The target is the antitoxin Xre/MbcA/ParS-like toxin-binding domain-containing protein from the unclassified Parcubacteria group.

Target sequence: MCEIEGGPPRSPEQVEFLTRITNCLSGTYNSKGILEWFFRAREELKGKSPADILFANSDWKPENPEPQLILQLAQSLCGPGDST

Starting binder, a nanobody numbered sequentially from its first residue: QVQLVESGGGVVQPGRSLRLSCAASGSDFEIFEMGWYRQAPGKQRELVASIRSLRGRTNYADSVKGRFTISRDNSKNTMYLQMNSLKPEDTAVYYCYALVLPSEAISPGKVEQYWGQGTQVTVSS

Structure prediction before any mutation:
């Protein structure tokens, strides 16, 4: 059972996941471009944007299929692997 | 970094209105979303209303829909909550929330979420 600290809407795991995505985008986009990237509709997401999935509610998990697809889209821009 | 400052709370009679404000300030940052949450004594913090930074989409809890309106003034990085037809069950501490990406001169910061310190709204006769 996930513990929600600091209150909704985002868990620490969700914030870390979002940061992984933004880190991958930062090699190509400035912060404003990163923001706009999240709001673009994607064919891979059946016409939804990353924002539609990640900002629509707070009950998604990083390991869910759609969040993973979003990460994969971002990873095409950051080169080899995660920056862990 | 980013600070959120709420204002506009107070004590009002049922049926009256209040307008809450939340100003976001700090170094360069981009806001993904902002919102208002509230917490009554003994209850969990709950979403009241939220607004996305692009395309202006708003979201409201069913209990406030039609009575509350969220809006943003992008020129001031300020969010507002117009609360009409207030009821005793609206009594709570209201918190401003923002999900942001702080910008640095060399690289973007981490995605971070910020809360204000809260402003009390009390609706009682």
């Amino acid at each position: 059972m996930c513990e929600i600290e600091g209150g909704p809407p985002r868990s620490p795991e969700q914030v870390e996941f979002l940061t992984r995505i933004t880190n991958c985008l930062s090699g190509t986009y400035n912060s404003k471009g990163i923001l706009e990237w999240f709001f673009r509709a994607r064919e891979e997401l059946k016409g939804k944007s990353p924002a539609d999935i990640l900002f629509a509610n707070s009950d998604w998990k990083p390991e869910n299929p759609e969040p993973q697809l979003i990460l994969q889209l971002a990873q095409s821009l950051c080169g080899p692997g995660d920056s862990t | 970094q980013v600070q959120l400052v709420e204002s506009g709370g107070g004590v009002v009679q049922p049926g009256r209105s209040l307008r809450l404000s939340c100003a976001a300030s700090g170094s360069d940052f981009e806001i993904f979303e902002m919102g208002w949450y509230r917490q009554a004594p003994g209850k969990q913090r709950e979403l009241v209303a939220s607004i996305r930074s692009l395309r202006g989409r708003t979201n409201y809890a069913d209990s406030v829909k039609g009575r509350f309106t969220i809006s943003r003034d992008n020129s001031k990085n300020t969010m507002y909550l117009q609360m009409n037809s207030l009821k005793p069950e609206d009594t709570a501490v209201y918190y401003c929330y923002a999900l942001v990406l702080p910008s640095e001169a060399i690289s973007p910061g981490k995605v971070e979420q910020y809360w204000g310190q809260g402003t009390q709204v009390t609706v009682s006769s």

Every structure here is modelled, and every verdict on binding is a prediction resting on a computed interface, not a measurement.

## Trial 1: F32L and L99Y

Q: Two changes go in together: F32L in CDR1 and L99Y in CDR3. Do they raise, lower or preserve predicted binding to the target?

A: They are predicted to lower it, so the starting design stays the current lead. In that design, binder F32 lies against target L35, F38 and F55, while binder L99 rests on target R10 and F55. The model finds no trustworthy placement for either replacement, so their new contacts can't be read. One possible reason is that leucine at 32 lacks the aromatic ring that faced F38 and F55. The trial can't say which change costs more.

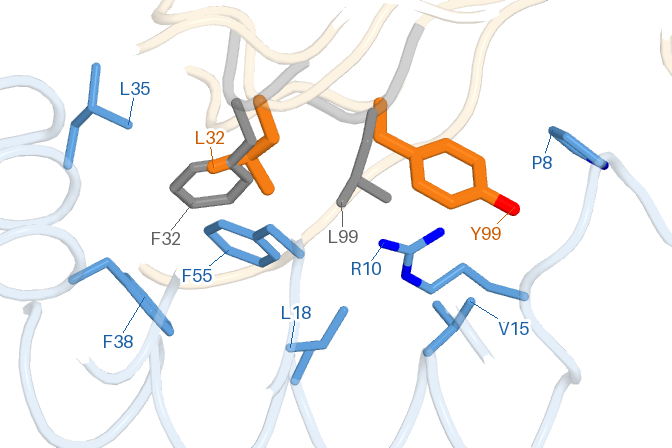
Close-up of F32L and L99Y, with the old side chains gray, the new ones orange and the target's residues, including L35, F38, F55 and R10, blue. Throughout, dashed lines are the polar contacts of just the one model drawn; the text goes by what most predictions agree on, which may be fewer bonds.

## Trial 2: E30W

Q: E30W swaps an acidic CDR1 residue for a large aromatic one. Which describes the variant better: a stronger predicted binder than the current lead, or a weaker one?

A: Neither; it is predicted to bind about equally well, and the lead stays as it was. Binder E30 sits against target S31 and K32, and W30 covers the same pair. Elsewhere, the side chains of binder E33 and N59 gain hydrogen bonds to the backbone of target A56, and E104 gains one to S31, while K110 loses its contact with T19. Tryptophan gives up a negative charge near K32 but adds broad aromatic surface, and the two effects may cancel.

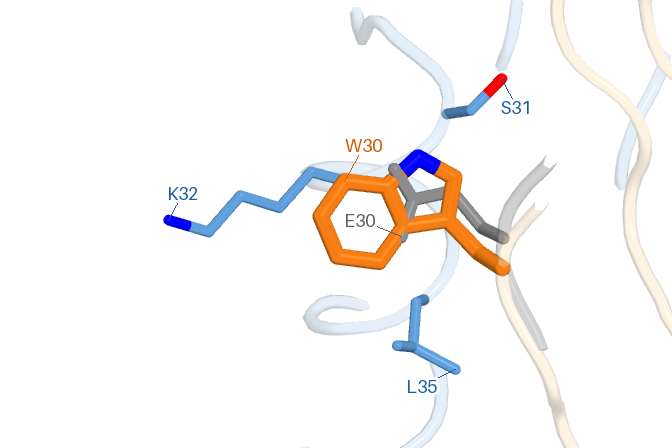
Close-up of E30W beside target residues S31, K32 and L35.

## Trial 3: L99G

Q: L99G strips the side chain from a CDR3 position. Is it likely to make the binder stickier toward the target?

A: No, it is predicted to be less sticky, and the lead stands. Binder L99 covers target R10 and F55; G99 holds no lasting contact. The losses spread: binder F32 lets go of L35 and F38, and L101 of S31. A new hydrogen bond from the side chain of R52 to the backbone of A51 doesn't make up for them. Because this change is made alone, the predicted loss belongs to it, probably because glycine has no greasy side chain to cover F55.

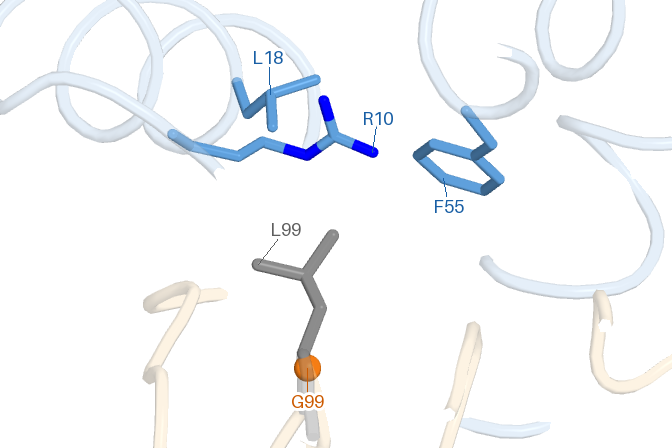
Close-up of L99G, with target residues R10, L18 and F55 drawn.

## Trial 4: R52I and L99P

Q: What happens to predicted binding if we go with R52I in CDR2 plus L99P in CDR3?

A: It gets weaker, and the lead is kept. Binder R52 lies on target F39 and forms a salt bridge with target D52; binder L99 covers R10 and F55. Neither new side chain is placed reliably, so what replaces those contacts is unknown. Since L99G alone was already predicted to hurt, losing leucine at 99 may well contribute here. How much R52I adds can't be separated out.

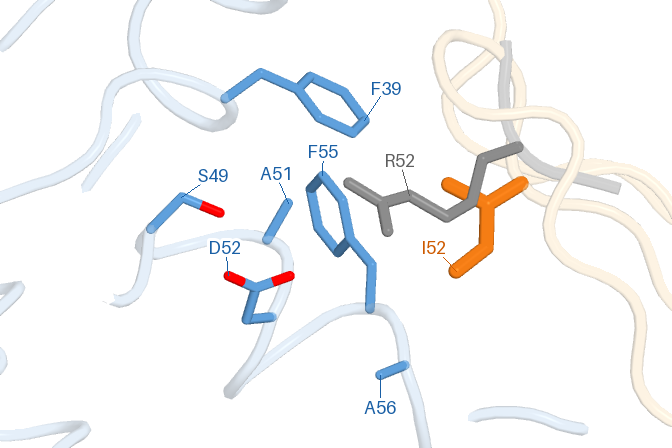
Close-up of R52I near target residues F39, A51, D52 and F55.

## Trial 5: L99P and V111L

Q: We are deciding which designs to keep. Should the variant with L99P and V111L, both in CDR3, bind the target worse than the current lead?

A: Yes, far worse by prediction, so it is set aside. Binder V111 nestles against target L18 and T22, and its backbone hydrogen-bonds to T19, while L99 covers R10 and F55. The model gives no dependable position for either replacement. Proline offers less greasy surface than leucine, which may be part of the problem, but the share owed to V111L stays open.

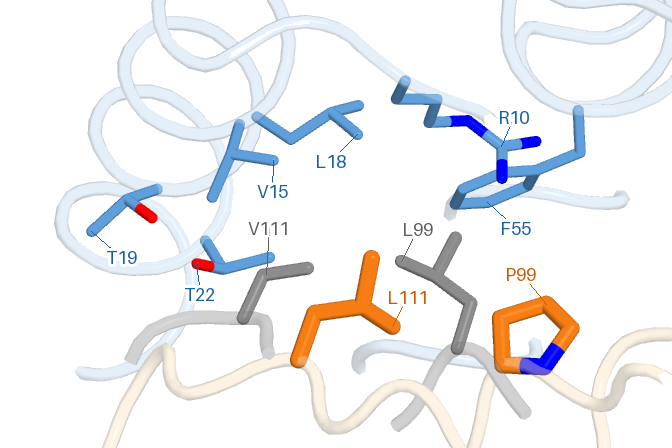
Close-up of V111L and L99P, with target residues including R10, L18, T19, T22 and F55.

## Trial 6: A105P

Q: A105P places a proline in the middle of CDR3. Does it raise, lower or preserve predicted binding?

A: It is predicted to raise it, and A105P is carried forward in the new current lead. Neither A105 nor P105 holds a steady contact with the target, so any benefit must be indirect. The one gain listed is a hydrogen bond from the side chain of binder E33 to the backbone of target A56. Proline is more rigid than alanine and might steady the loop, though the contacts don't demonstrate this.

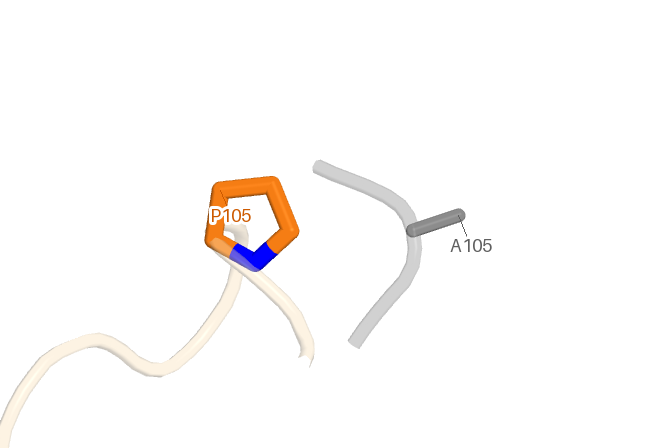
Close-up of A105P, with the old binder laid onto the new pose and no target residue close enough to be drawn.

## Trial 7: F32Y and L101V

Q: F32Y in CDR1 is paired with L101V in CDR3. Is the variant better described as a stronger predicted binder than the current lead, or a weaker one?

A: A much weaker one, so the lead is unchanged. Y32 still reaches target L35, F38 and F55, just as F32 did. The clearer difference is at 101: leucine lies on target T22, S31 and I34, whereas valine only grazes T22. Binder S53 gains contact with L35, but E33 loses its hydrogen bond to A56. Valine's shorter side chain may leave this patch poorly filled, though F32Y can't be cleared of blame.

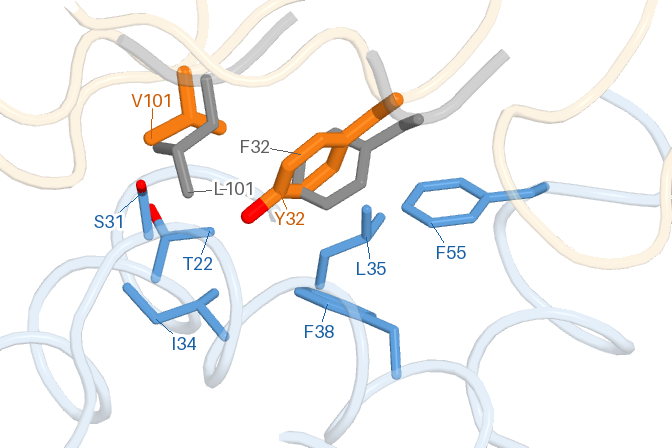
Close-up of F32Y and L101V among target residues T22, S31, I34, L35, F38 and F55.

## Trial 8: R57K and V111K

Q: Are R57K in CDR2 and V111K in CDR3, taken together, likely to make the binder stickier toward the target?

A: No, they are predicted to make it far less sticky, and the lead stays. Binder R57 forms a salt bridge with target D52. V111 lies against target L18 and makes a backbone hydrogen bond to T19. Neither lysine is placed confidently. R57K at least keeps the positive charge, while V111K puts a charge where a greasy residue met L18, a plausible source of trouble. The pair still can't be split.

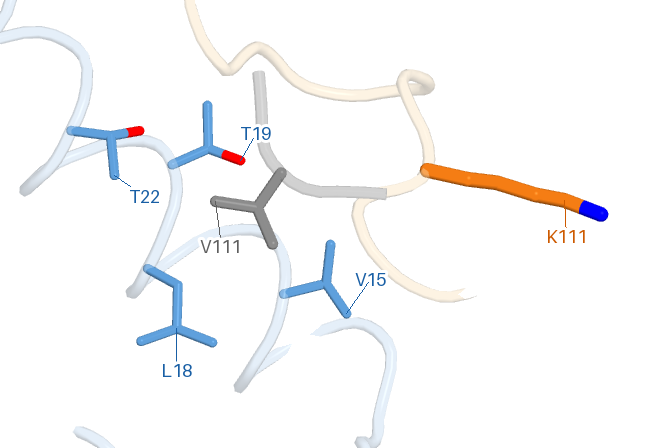
Close-up of V111K, with the variant laid onto the earlier design's pose and target residues V15, L18, T19 and T22 drawn.

## Trial 9: R52S and V111L

Q: What happens to predicted binding with R52S in CDR2 and V111L in CDR3?

A: It weakens, and the lead is retained. Binder R52 covers target F39 and A51 and pairs with D52; S52 keeps only F39. L111 looks comfortable, holding L18 and the backbone hydrogen bond to T19 while adding T22. Elsewhere, F32 gains I34, R55 gains F39 and the backbone of P108 bonds to N23, but E33 loses A56 and L101 loses T22. Serine brings neither arginine's charge nor much surface, which may explain some of the drop.

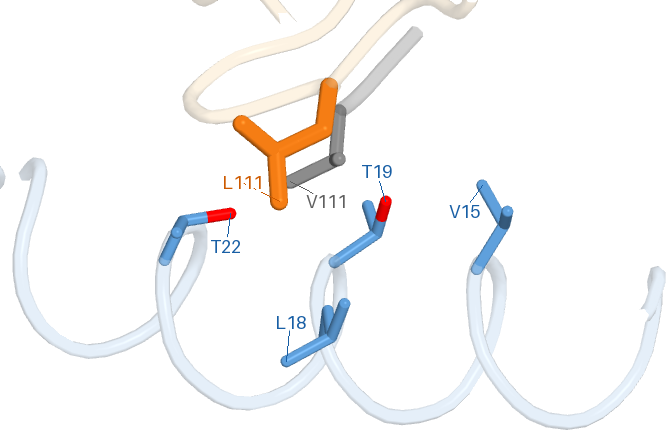
Close-up of V111L against target residues V15, L18, T19 and T22.

## Trial 10: R52K and L54M

Q: Still deciding what to keep: should the variant with R52K and L54M, both in CDR2, bind the target worse than the current lead?

A: Yes, worse by prediction, so neither change is kept. Yet the contacts look intact. K52 still covers target F39 and A51, keeps the salt bridge with D52 and adds A56. M54 touches L35, E36 and F39, as L54 did. Both swaps preserve the broad character of the side chain, so the contacts don't explain this result.

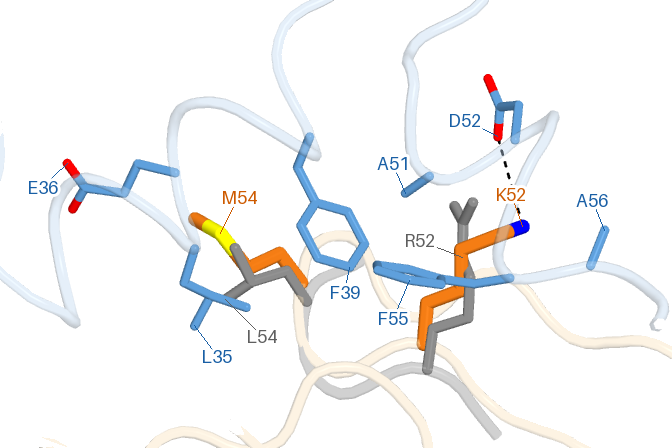
Close-up of R52K and L54M near target residues including L35, E36, F39, A51 and D52.

## Trial 11: S50G and L99M

Q: Do S50G in CDR2 and L99M in CDR3 together raise, lower or preserve predicted binding?

A: They roughly preserve it, and the lead isn't replaced. Binder S50 has only a slight touch on target A56, which G50 gives up. At 99, leucine rests on target F55; methionine does too and adds L18. Binder F32 also picks up T22. Methionine is greasy like leucine, which probably lets it stand in here.

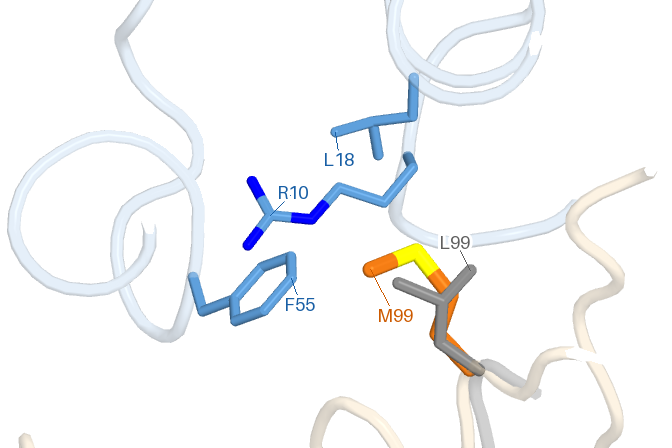
Close-up of L99M with target residues R10, L18 and F55.

## Trial 12: R52L

Q: R52L replaces a charged CDR2 side chain with a greasy one. Does that give a stronger predicted binder than the current lead, or a weaker one?

A: Neither; predicted binding is about the same, and the lead keeps R52. The change gives up the salt bridge with target D52 and the contact with A51, and binder E33 loses its hydrogen bond to A56. In return, L52 stays on F39 and adds F55. Greasy contact with these aromatic residues may offset the lost charge pairing.

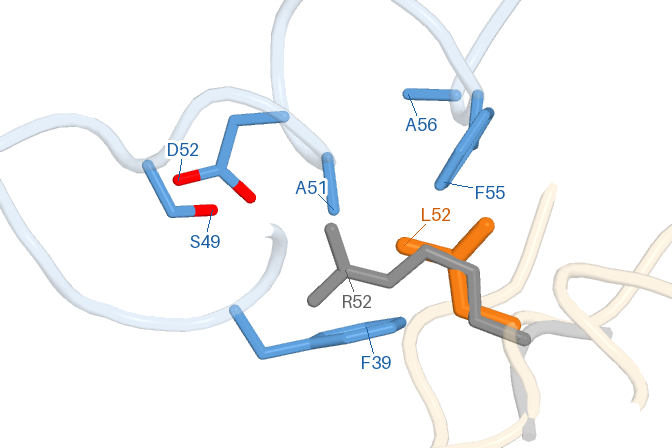
Close-up of R52L among target residues including F39, A51, D52 and F55.

## Trial 13: L101R and P108L

Q: Is the CDR3 pair L101R and P108L likely to make the binder stickier toward the target?

A: No, far less sticky by prediction, and the lead holds. Binder L101 covers target T22, S31 and I34. R101 stays on T22 and gains hydrogen bonds to T22 and N23, but loses S31 and I34. P108 has faint contact with N23 and S26, of which L108 keeps only N23; I106 newly meets N30. A charged arginine is a poor substitute for greasy contact with I34, which may matter here, though P108L could also contribute.

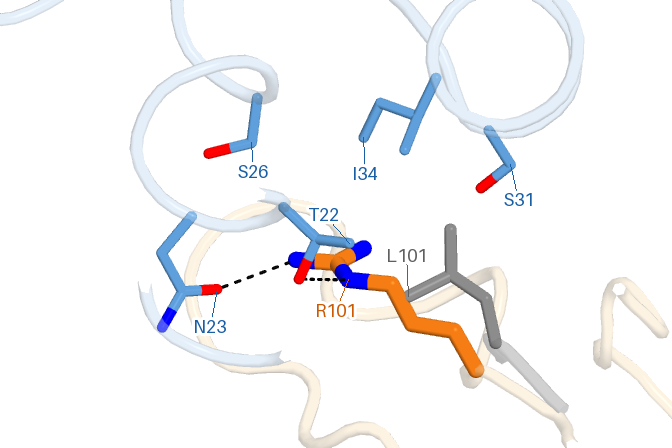
Close-up of L101R near target residues T22, N23, S26, S31 and I34.

## Trial 14: E33L and R52L

Q: What happens to predicted binding if E33L in CDR1 joins R52L in CDR2?

A: It improves, and both changes enter the new current lead. Binder E33 has a salt bridge with target R10, a hydrogen bond to the backbone of A56 and contact with F55; L33 keeps only F55. L52 trades the D52 salt bridge and A51 for F55 and A56, while holding F39. R52L alone was about level, so the gain points to E33L, at least alongside L52. Leucine may simply suit F55 better than a charged glutamate.

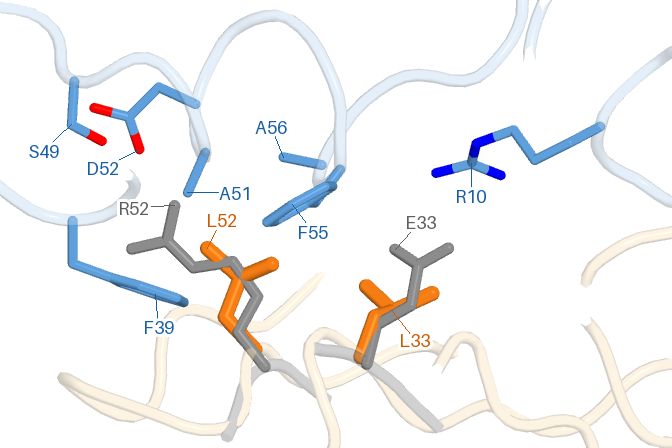
Close-up of R52L and E33L with target residues including R10, F39, D52, F55 and A56.

## Trial 15: R55S and I106S

Q: For the keep-or-drop decision, should the variant with R55S in CDR2 and I106S in CDR3 bind the target worse than the current lead?

A: No, it is predicted to bind better, and both changes are carried forward. Binder R55 only brushes target F39, whereas S55 settles against it, and L52 gains A51. Position 106 has no steady contact before or after. The smaller, uncharged serine may fit better beside F39, but the improvement can't be divided between the two changes.

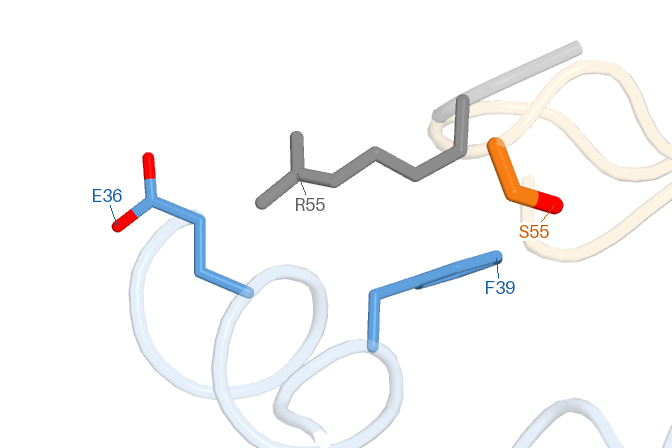
Close-up of R55S beside target residues E36 and F39.

## Trial 16: L52F and G109F

Q: Do L52F in CDR2 and G109F in CDR3 raise, lower or preserve predicted binding?

A: They are predicted to lower it, so the lead stays as it is. F52 meets the same target residues as L52: F39, A51, F55 and A56. F109 keeps the backbone hydrogen bond to T22 and adds S26 and I34. Meanwhile, binder E30 loses L35, S55 loses F39 and R57 loses A56. Two bulkier side chains may disturb their neighbors, but which one matters is unresolved.

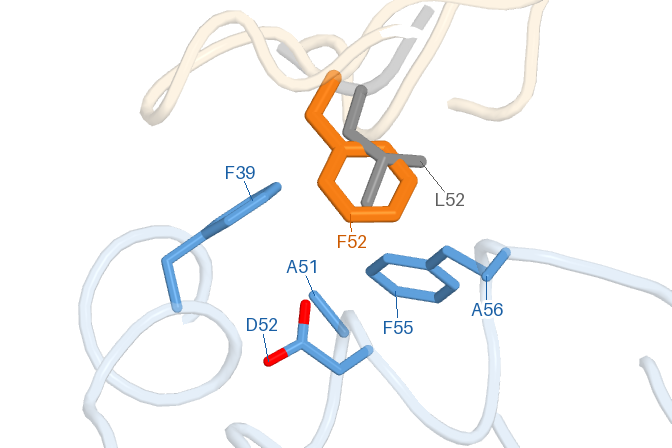
Close-up of L52F with target residues F39, A51, D52, F55 and A56.

## The best design

The best design overall carries A105P, E33L, R52L, R55S and I106S, and is predicted to bind far better than the start: QVQLVESGGGVVQPGRSLRLSCAASGSDFEIFLMGWYRQAPGKQRELVASILSLSGRTNYADSVKGRFTISRDNSKNTMYLQMNSLKPEDTAVYYCYALVLPSEPSSPGKVEQYWGQGTQVTVSS

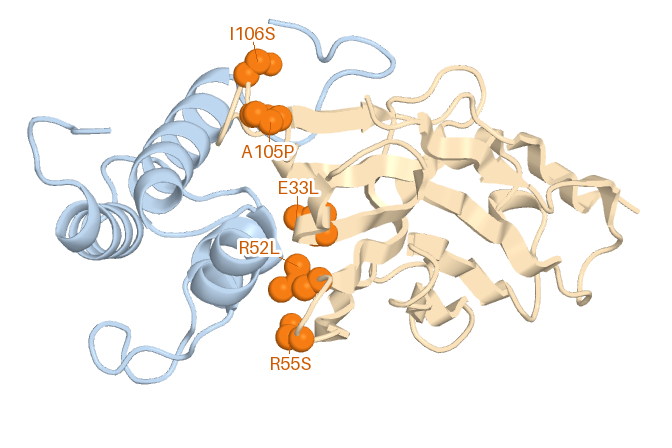
The whole final complex, with the target pale blue, the binder pale orange and the side chains that differ from the start shown as orange spheres.

## What this target wants from a binder

The predictions favor greasy side chains over the target's hydrophobic patches. Position 99 is the clearest case: leucine works against F55, methionine seems tolerable, and glycine alone weakens the design. Proline and tyrosine appear only in weaker pairs. At 101, leucine spans T22, S31 and I34; the pairs containing valine or arginine fare far worse.

Keep phenylalanine at 32, facing L35, F38 and F55, and valine at 111, beside L18 and T19, though their replacements were tested only in pairs. Leucine at 33 looks favorable next to F55 when 52 is also leucine. Position 52 accepts arginine or leucine, while pairs bringing isoleucine, serine, lysine or phenylalanine there lose ground.

Charge still has a place: R57 pairs with target D52 in the final model. Serine at 55 and proline at 105 are worth keeping, the first with shared credit. Avoid opening gaps at 99, placing charge at 101 or 111, or assuming that preserved contacts guarantee preserved binding.